# Substitutions in a nanobody against an acyl-CoA thioester hydrolase

The target was an acyl-CoA thioester hydrolase from Sphingomonadales.

Target sequence: MHHHEVSIAPGDIDHMGHVNNAVYLNWVQDAVVAYWEKVAPAEAVAGHLWVALKHEITYRRPAFLDDTVVATVIAEQVEGARAMFTTLIQRGEDVLVEVKSSWCALDTDTRRPVRVAKDLVRRFLG

Starting nanobody, numbered sequentially along the chain: EVQLLESGGGEVQPGGSLRLSCAASGFTISDYTMSWYRQAPGKQREWVSVITRSGATAYAESVKGRFTISRDNAKNTLYLQMSSLRAEDTAVYYCAKDPQGASLGSGLPEIYWGQGTLVTVKP

All structures and binding outcomes described here were predicted by computation, and none was measured.

## The edge of CDR2 and the middle of CDR3

Step 1 made the substitution S54N in the binder's CDR2, and the variant scored above the starting design. Serine had made no stable contact, whereas the longer asparagine just reached target E37 and K38. Its neutral amide may have suited this charged stretch of helix. The variant became the current lead.

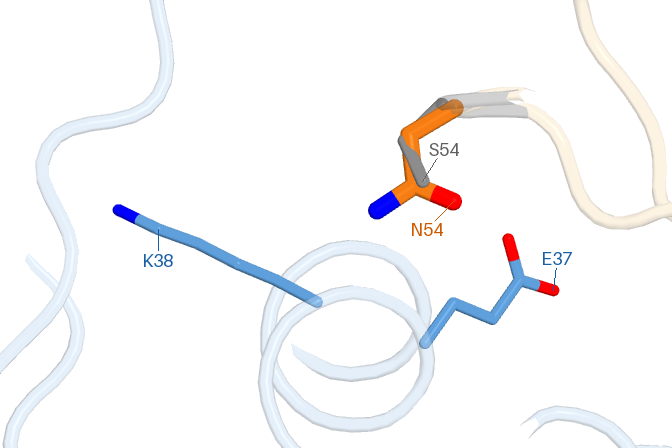
S54N beside target E37 and K38, with the old side chain in gray, the new one in orange and target residues in blue. Here and below, any dashes link polar atoms that lie close in one sampled model; the discussion ignores those that don't recur across predictions.

Step 2 combined the reversal N54S with G101S and L104Q in CDR3, and came out far behind in the prediction. In the current lead, the backbone of binder G101 hydrogen-bonded to target Q29, while L104 lay against target V51 and L53 and paired its backbone with A52. The variant could not be placed reliably. A polar glutamine probably suited that hydrophobic strand poorly, although the three effects were not separated.

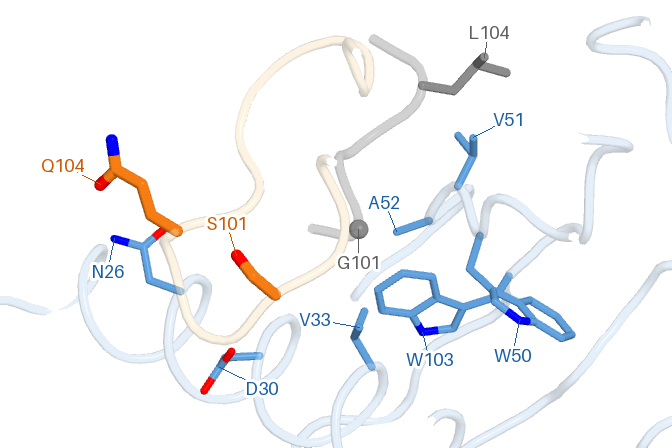
L104Q and G101S laid onto the earlier pose, near target V33, W50, V51, A52 and W103.

In step 3, S103F alone scored far below the current lead. Binder S103 had only brushed target Q29, V51 and A52, yet phenylalanine left the complex without a dependable arrangement. A lightly contacting residue may still have little room to grow.

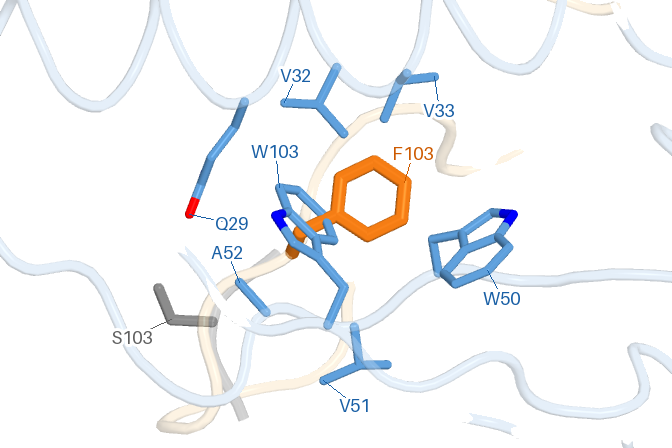
S103F superimposed on the earlier pose, with target Q29, V51, A52 and their neighbors.

Step 4 introduced A58W in CDR2 and fell far behind in the prediction. The alanine's methyl group had rested against target A42 and E43. With tryptophan, no convincing binding mode emerged, suggesting that the indole was too large to sit so close to the helix.

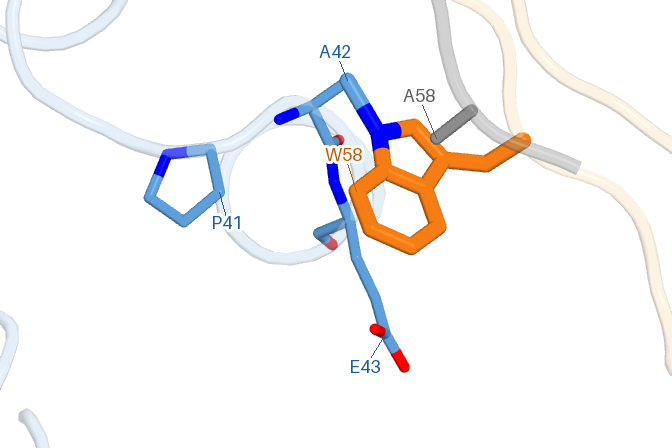
A58W beside target P41, A42 and E43.

Step 5 returned to CDR3 with S103Y, which also scored far below the current lead. Serine's light contacts again gave way to an uncertain placement. Tyrosine restored a hydroxyl group but kept the ring, so bulk seemed a likelier problem than lost polarity.

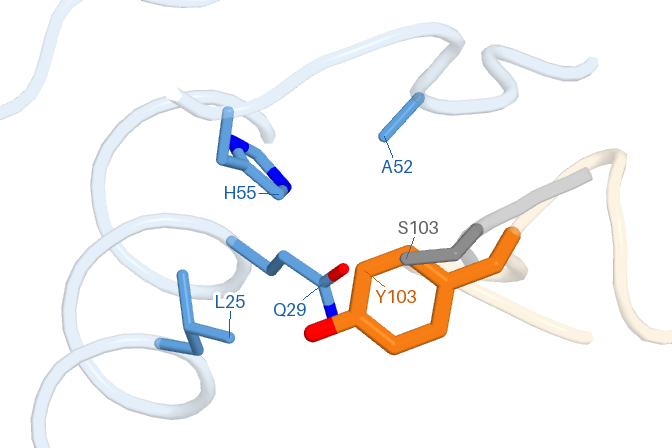
S103Y with target L25, Q29, A52 and H55.

The pair T57V and G101H came out behind in step 6. Binder position 57 grazed target A42 with either side chain. H101 exchanged glycine's backbone hydrogen bond for packing against target Q29, V33, W50 and W103, and binder L108 gained contacts with target L106 and R111. However, binder T33 lost its hydrogen bond to target E37, and binder W47 and R53 left target A46 and A34, respectively. These losses along the helices may have outweighed the gains.

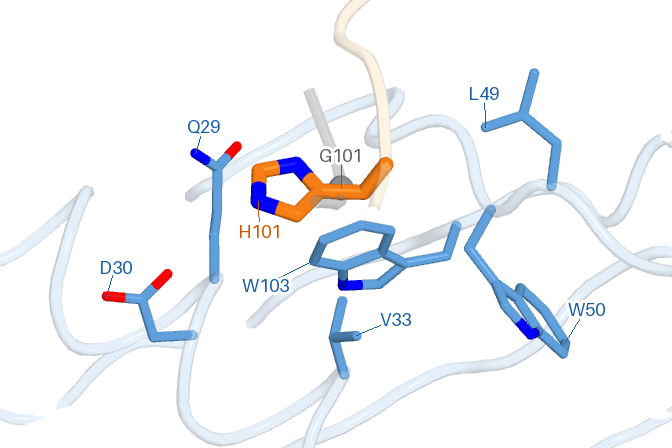
G101H among target Q29, V33, W50 and W103.

With N54R, step 7 scored below the current lead. Arginine lay against target K38, bringing two positively charged side chains together, which was plausibly unfavorable. Elsewhere, binder Q100 gained a hydrogen bond to the backbone of target H48, but the salt bridge from binder E110 to target R111 disappeared.

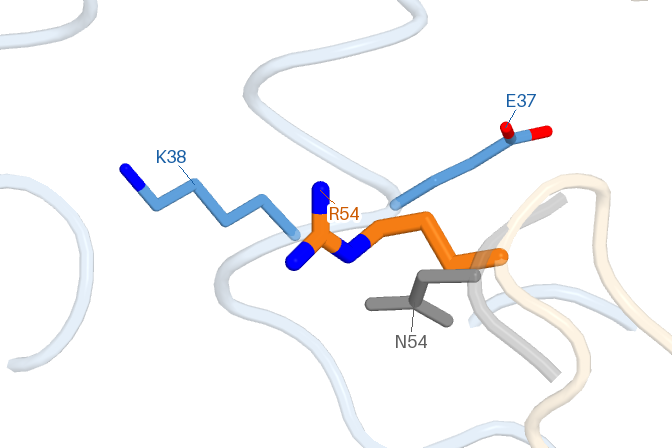
N54R next to target E37 and K38.

Step 8 made A56I, P99V and S103H together and ended far behind in the prediction. Binder A56 had been in marginal contact with target A42, and P99 had leaned on target L49. The variant had no trustworthy pose. A ring at binder position 103 was again suspect, though the other substitutions could have contributed. The current lead still carried only S54N.

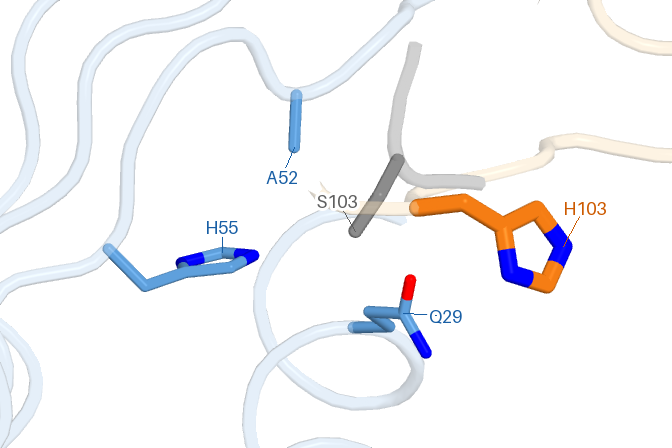
S103H near target Q29, A52 and H55.

## CDR3 and the target's helix and strand surfaces

Step 9 paired G101L with L104F and scored above the current lead. L101 gave up glycine's hydrogen bond to target Q29 and packed against V33 and W103. F104 still covered target V51 and L53, although both it and binder A102 lost their backbone bonds to target A52. Binder Q100 gained packing with target V33 and hydrogen bonds to W36 and the V45 backbone, while binder P99 and P109 lost contacts. Added hydrophobic burial may have paid for the lost strand pairing. Both substitutions were carried forward.

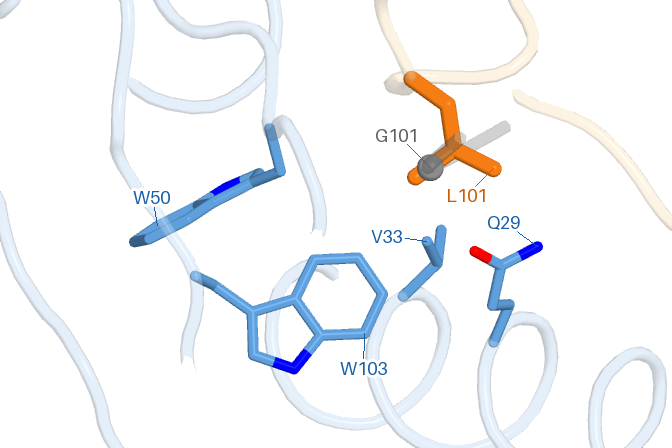
G101L with target Q29, V33, W50 and W103.

Step 10 reversed one of them, F104L, and came out behind. Both side chains lay on target V51 and L53, and the only contact lost was a remote one, between binder R53 and target A34. Phenylalanine was therefore preferred to leucine in this background, although the contacts did not clearly show why.

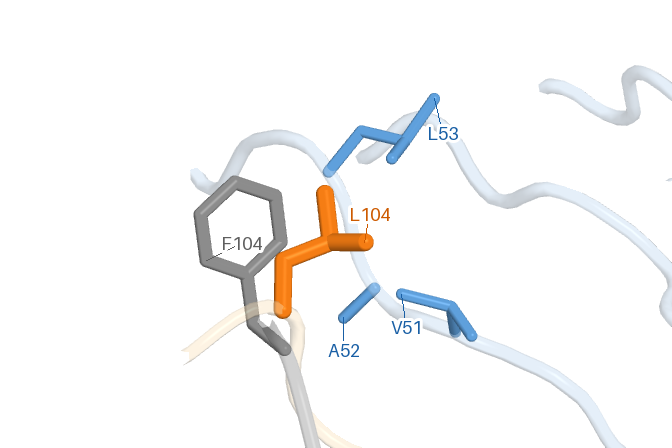
F104L over target V51, A52 and L53.

In step 11, T52I, D98V and L101Y together came out ahead in the prediction. Binder I52 kept threonine's contacts with target A42 and V45, now through a wholly nonpolar side chain. V98 packed against target A46, replacing a charged aspartate that had hardly reached L49. Y101 added target Q29 and W50 to leucine's partners, V33 and W103. Nearby contacts shifted, with binder T33 trading its hydrogen bond to target E37 for packing against A46. A better match to the nonpolar surface was a reasonable explanation, but no single substitution could be credited. All three entered the current lead.

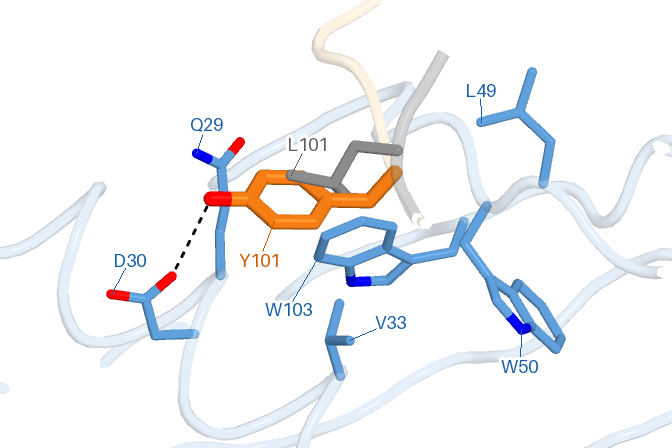
L101Y amid target Q29, V33, W50 and W103.

Step 12 added T57I, Q100V and F104I, and the result scored above the current lead. Binder I57 remained at the fringe of target A42. V100 kept glutamine's backbone bond with target W50 and added packing against V45. Binder F104 had by then only skimmed the target strand, whereas I104 sat on V51 and L53 and restored the backbone bond to A52. Valine and isoleucine branch at the β-carbon and favor extended backbones, which may have helped CDR3 pair with the strand. The three were retained as a group.

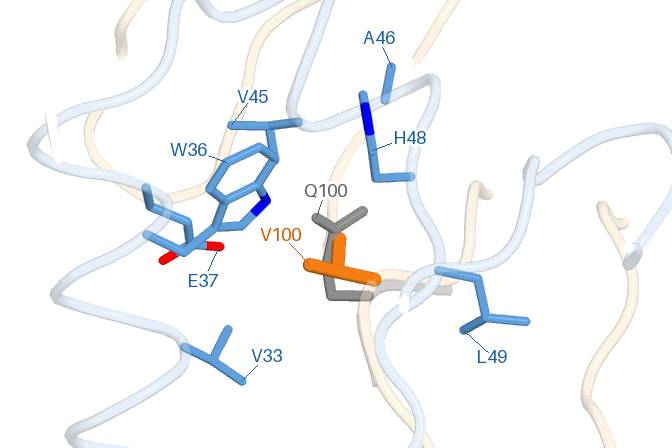
Q100V surrounded by target V33, W36, V45 and L49.

## Across the three binding loops

Step 13 combined T33Y, A58L and I111K, and came out behind in the prediction. Binder Y33 left target A46, hydrogen-bonded to E37 and packed against E37 and V45. L58 kept alanine's partners, and K111 exchanged packing against target T108 for a salt bridge with D109. Meanwhile, binder W47 lost target E43, and binder V50 lost target A42 and A46. The larger residues at 33 and 58 may have held their neighbors away from the helix.

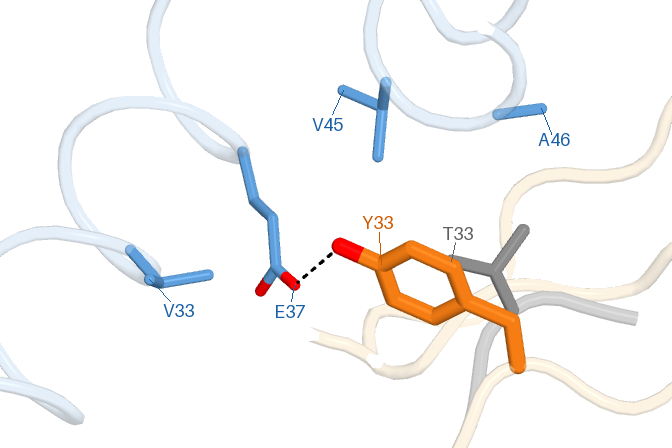
T33Y with target V33, E37, V45 and A46.

V50Y, P99I and L108F, made together in step 14, scored far below the current lead. Binder V50 had fitted against target A42 and A46, L108 had engaged target V51, L106 and R111, and P99 had made only glancing contacts. The variant's position on the target was unresolved. Crowding by either new aromatic ring was possible, as was a change in loop shape without proline.

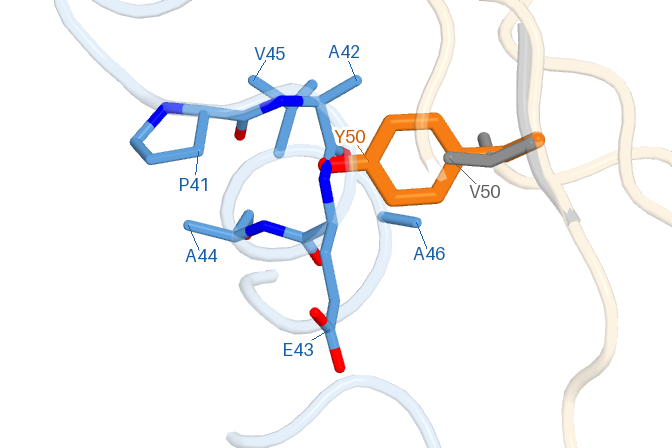
V50Y overlaid on the earlier pose, beside target residues P41 to A46.

Step 15 introduced V98A and Y101I and finished far behind in the prediction. Binder A98 no longer reached target A46. I101 touched target Q29 and V33 but lost both tryptophans, W50 and W103, and the salt bridge from binder R53 to target D30 also vanished. The smaller side chains apparently left these sites underfilled, though their separate costs were unknown.

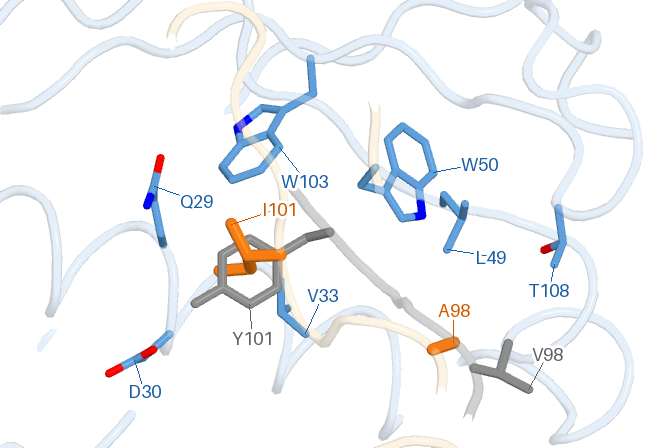
Y101I and V98A with target Q29, V33, L49, W50, W103 and T108.

In step 16, N54K scored below the current lead. Binder N54 had come to hydrogen-bond with the backbone of target E37, whereas lysine found no lasting partner, and binder I52 also lost contact with E37. Together with the serine and arginine variants, this suggested a preference for a neutral amide of intermediate length near target K38.

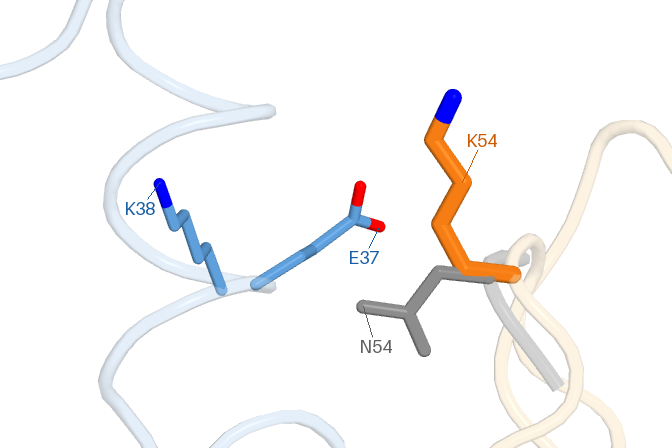
N54K beside target E37 and K38.

## The interface as a whole

The best design was the variant from step 12, which scored far above the start. It carried T52I, S54N, T57I, D98V, Q100V, G101Y and L104I, and its interface was predicted with confidence.

Final sequence: EVQLLESGGGEVQPGGSLRLSCAASGFTISDYTMSWYRQAPGKQREWVSVIIRNGAIAYAESVKGRFTISRDNAKNTLYLQMSSLRAEDTAVYYCAKVPVYASIGSGLPEIYWGQGTLVTVKP

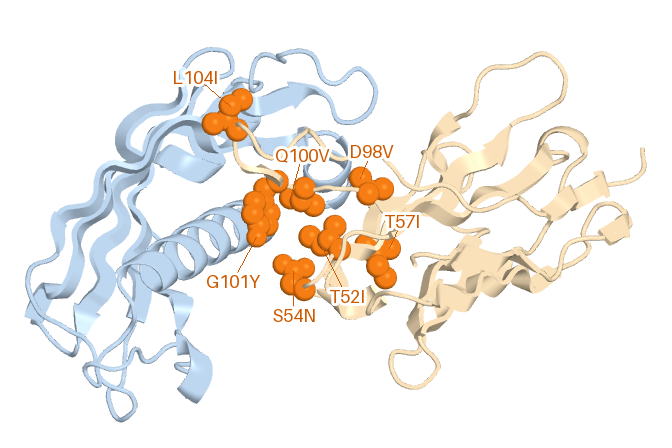
The final complex, with the target in pale blue, the binder in pale orange and side chains that differ from the start as orange spheres.

The predictions favored a CDR3 that paired its backbone with target W50 and A52 through binder positions 100, 102 and 104, while covering the surrounding nonpolar surface. The best combination placed valines at 98 and 100, isoleucine at 104, and tyrosine at 101 against target V33, W50 and W103. Further along the loop, binder L108 and P109 supplied hydrophobic packing, and E110 formed a salt bridge with target R111.

In CDR2, the favored design set compact nonpolar residues, V50, I52 and A58, against the target helix around A42. Binder R53 bridged to target D30 and E37, and N54 bonded to the E37 backbone.

The predictions argued against aromatic rings at binder position 103, where serine ultimately hydrogen-bonded to target Q29, and against tryptophan at binder position 58 or a positive charge at 54. Less certainly, because the evidence came from combined substitutions, they disfavored a polar residue at 104, tyrosine at 33 or 50, and shrinking the side chains at 98 and 101 together.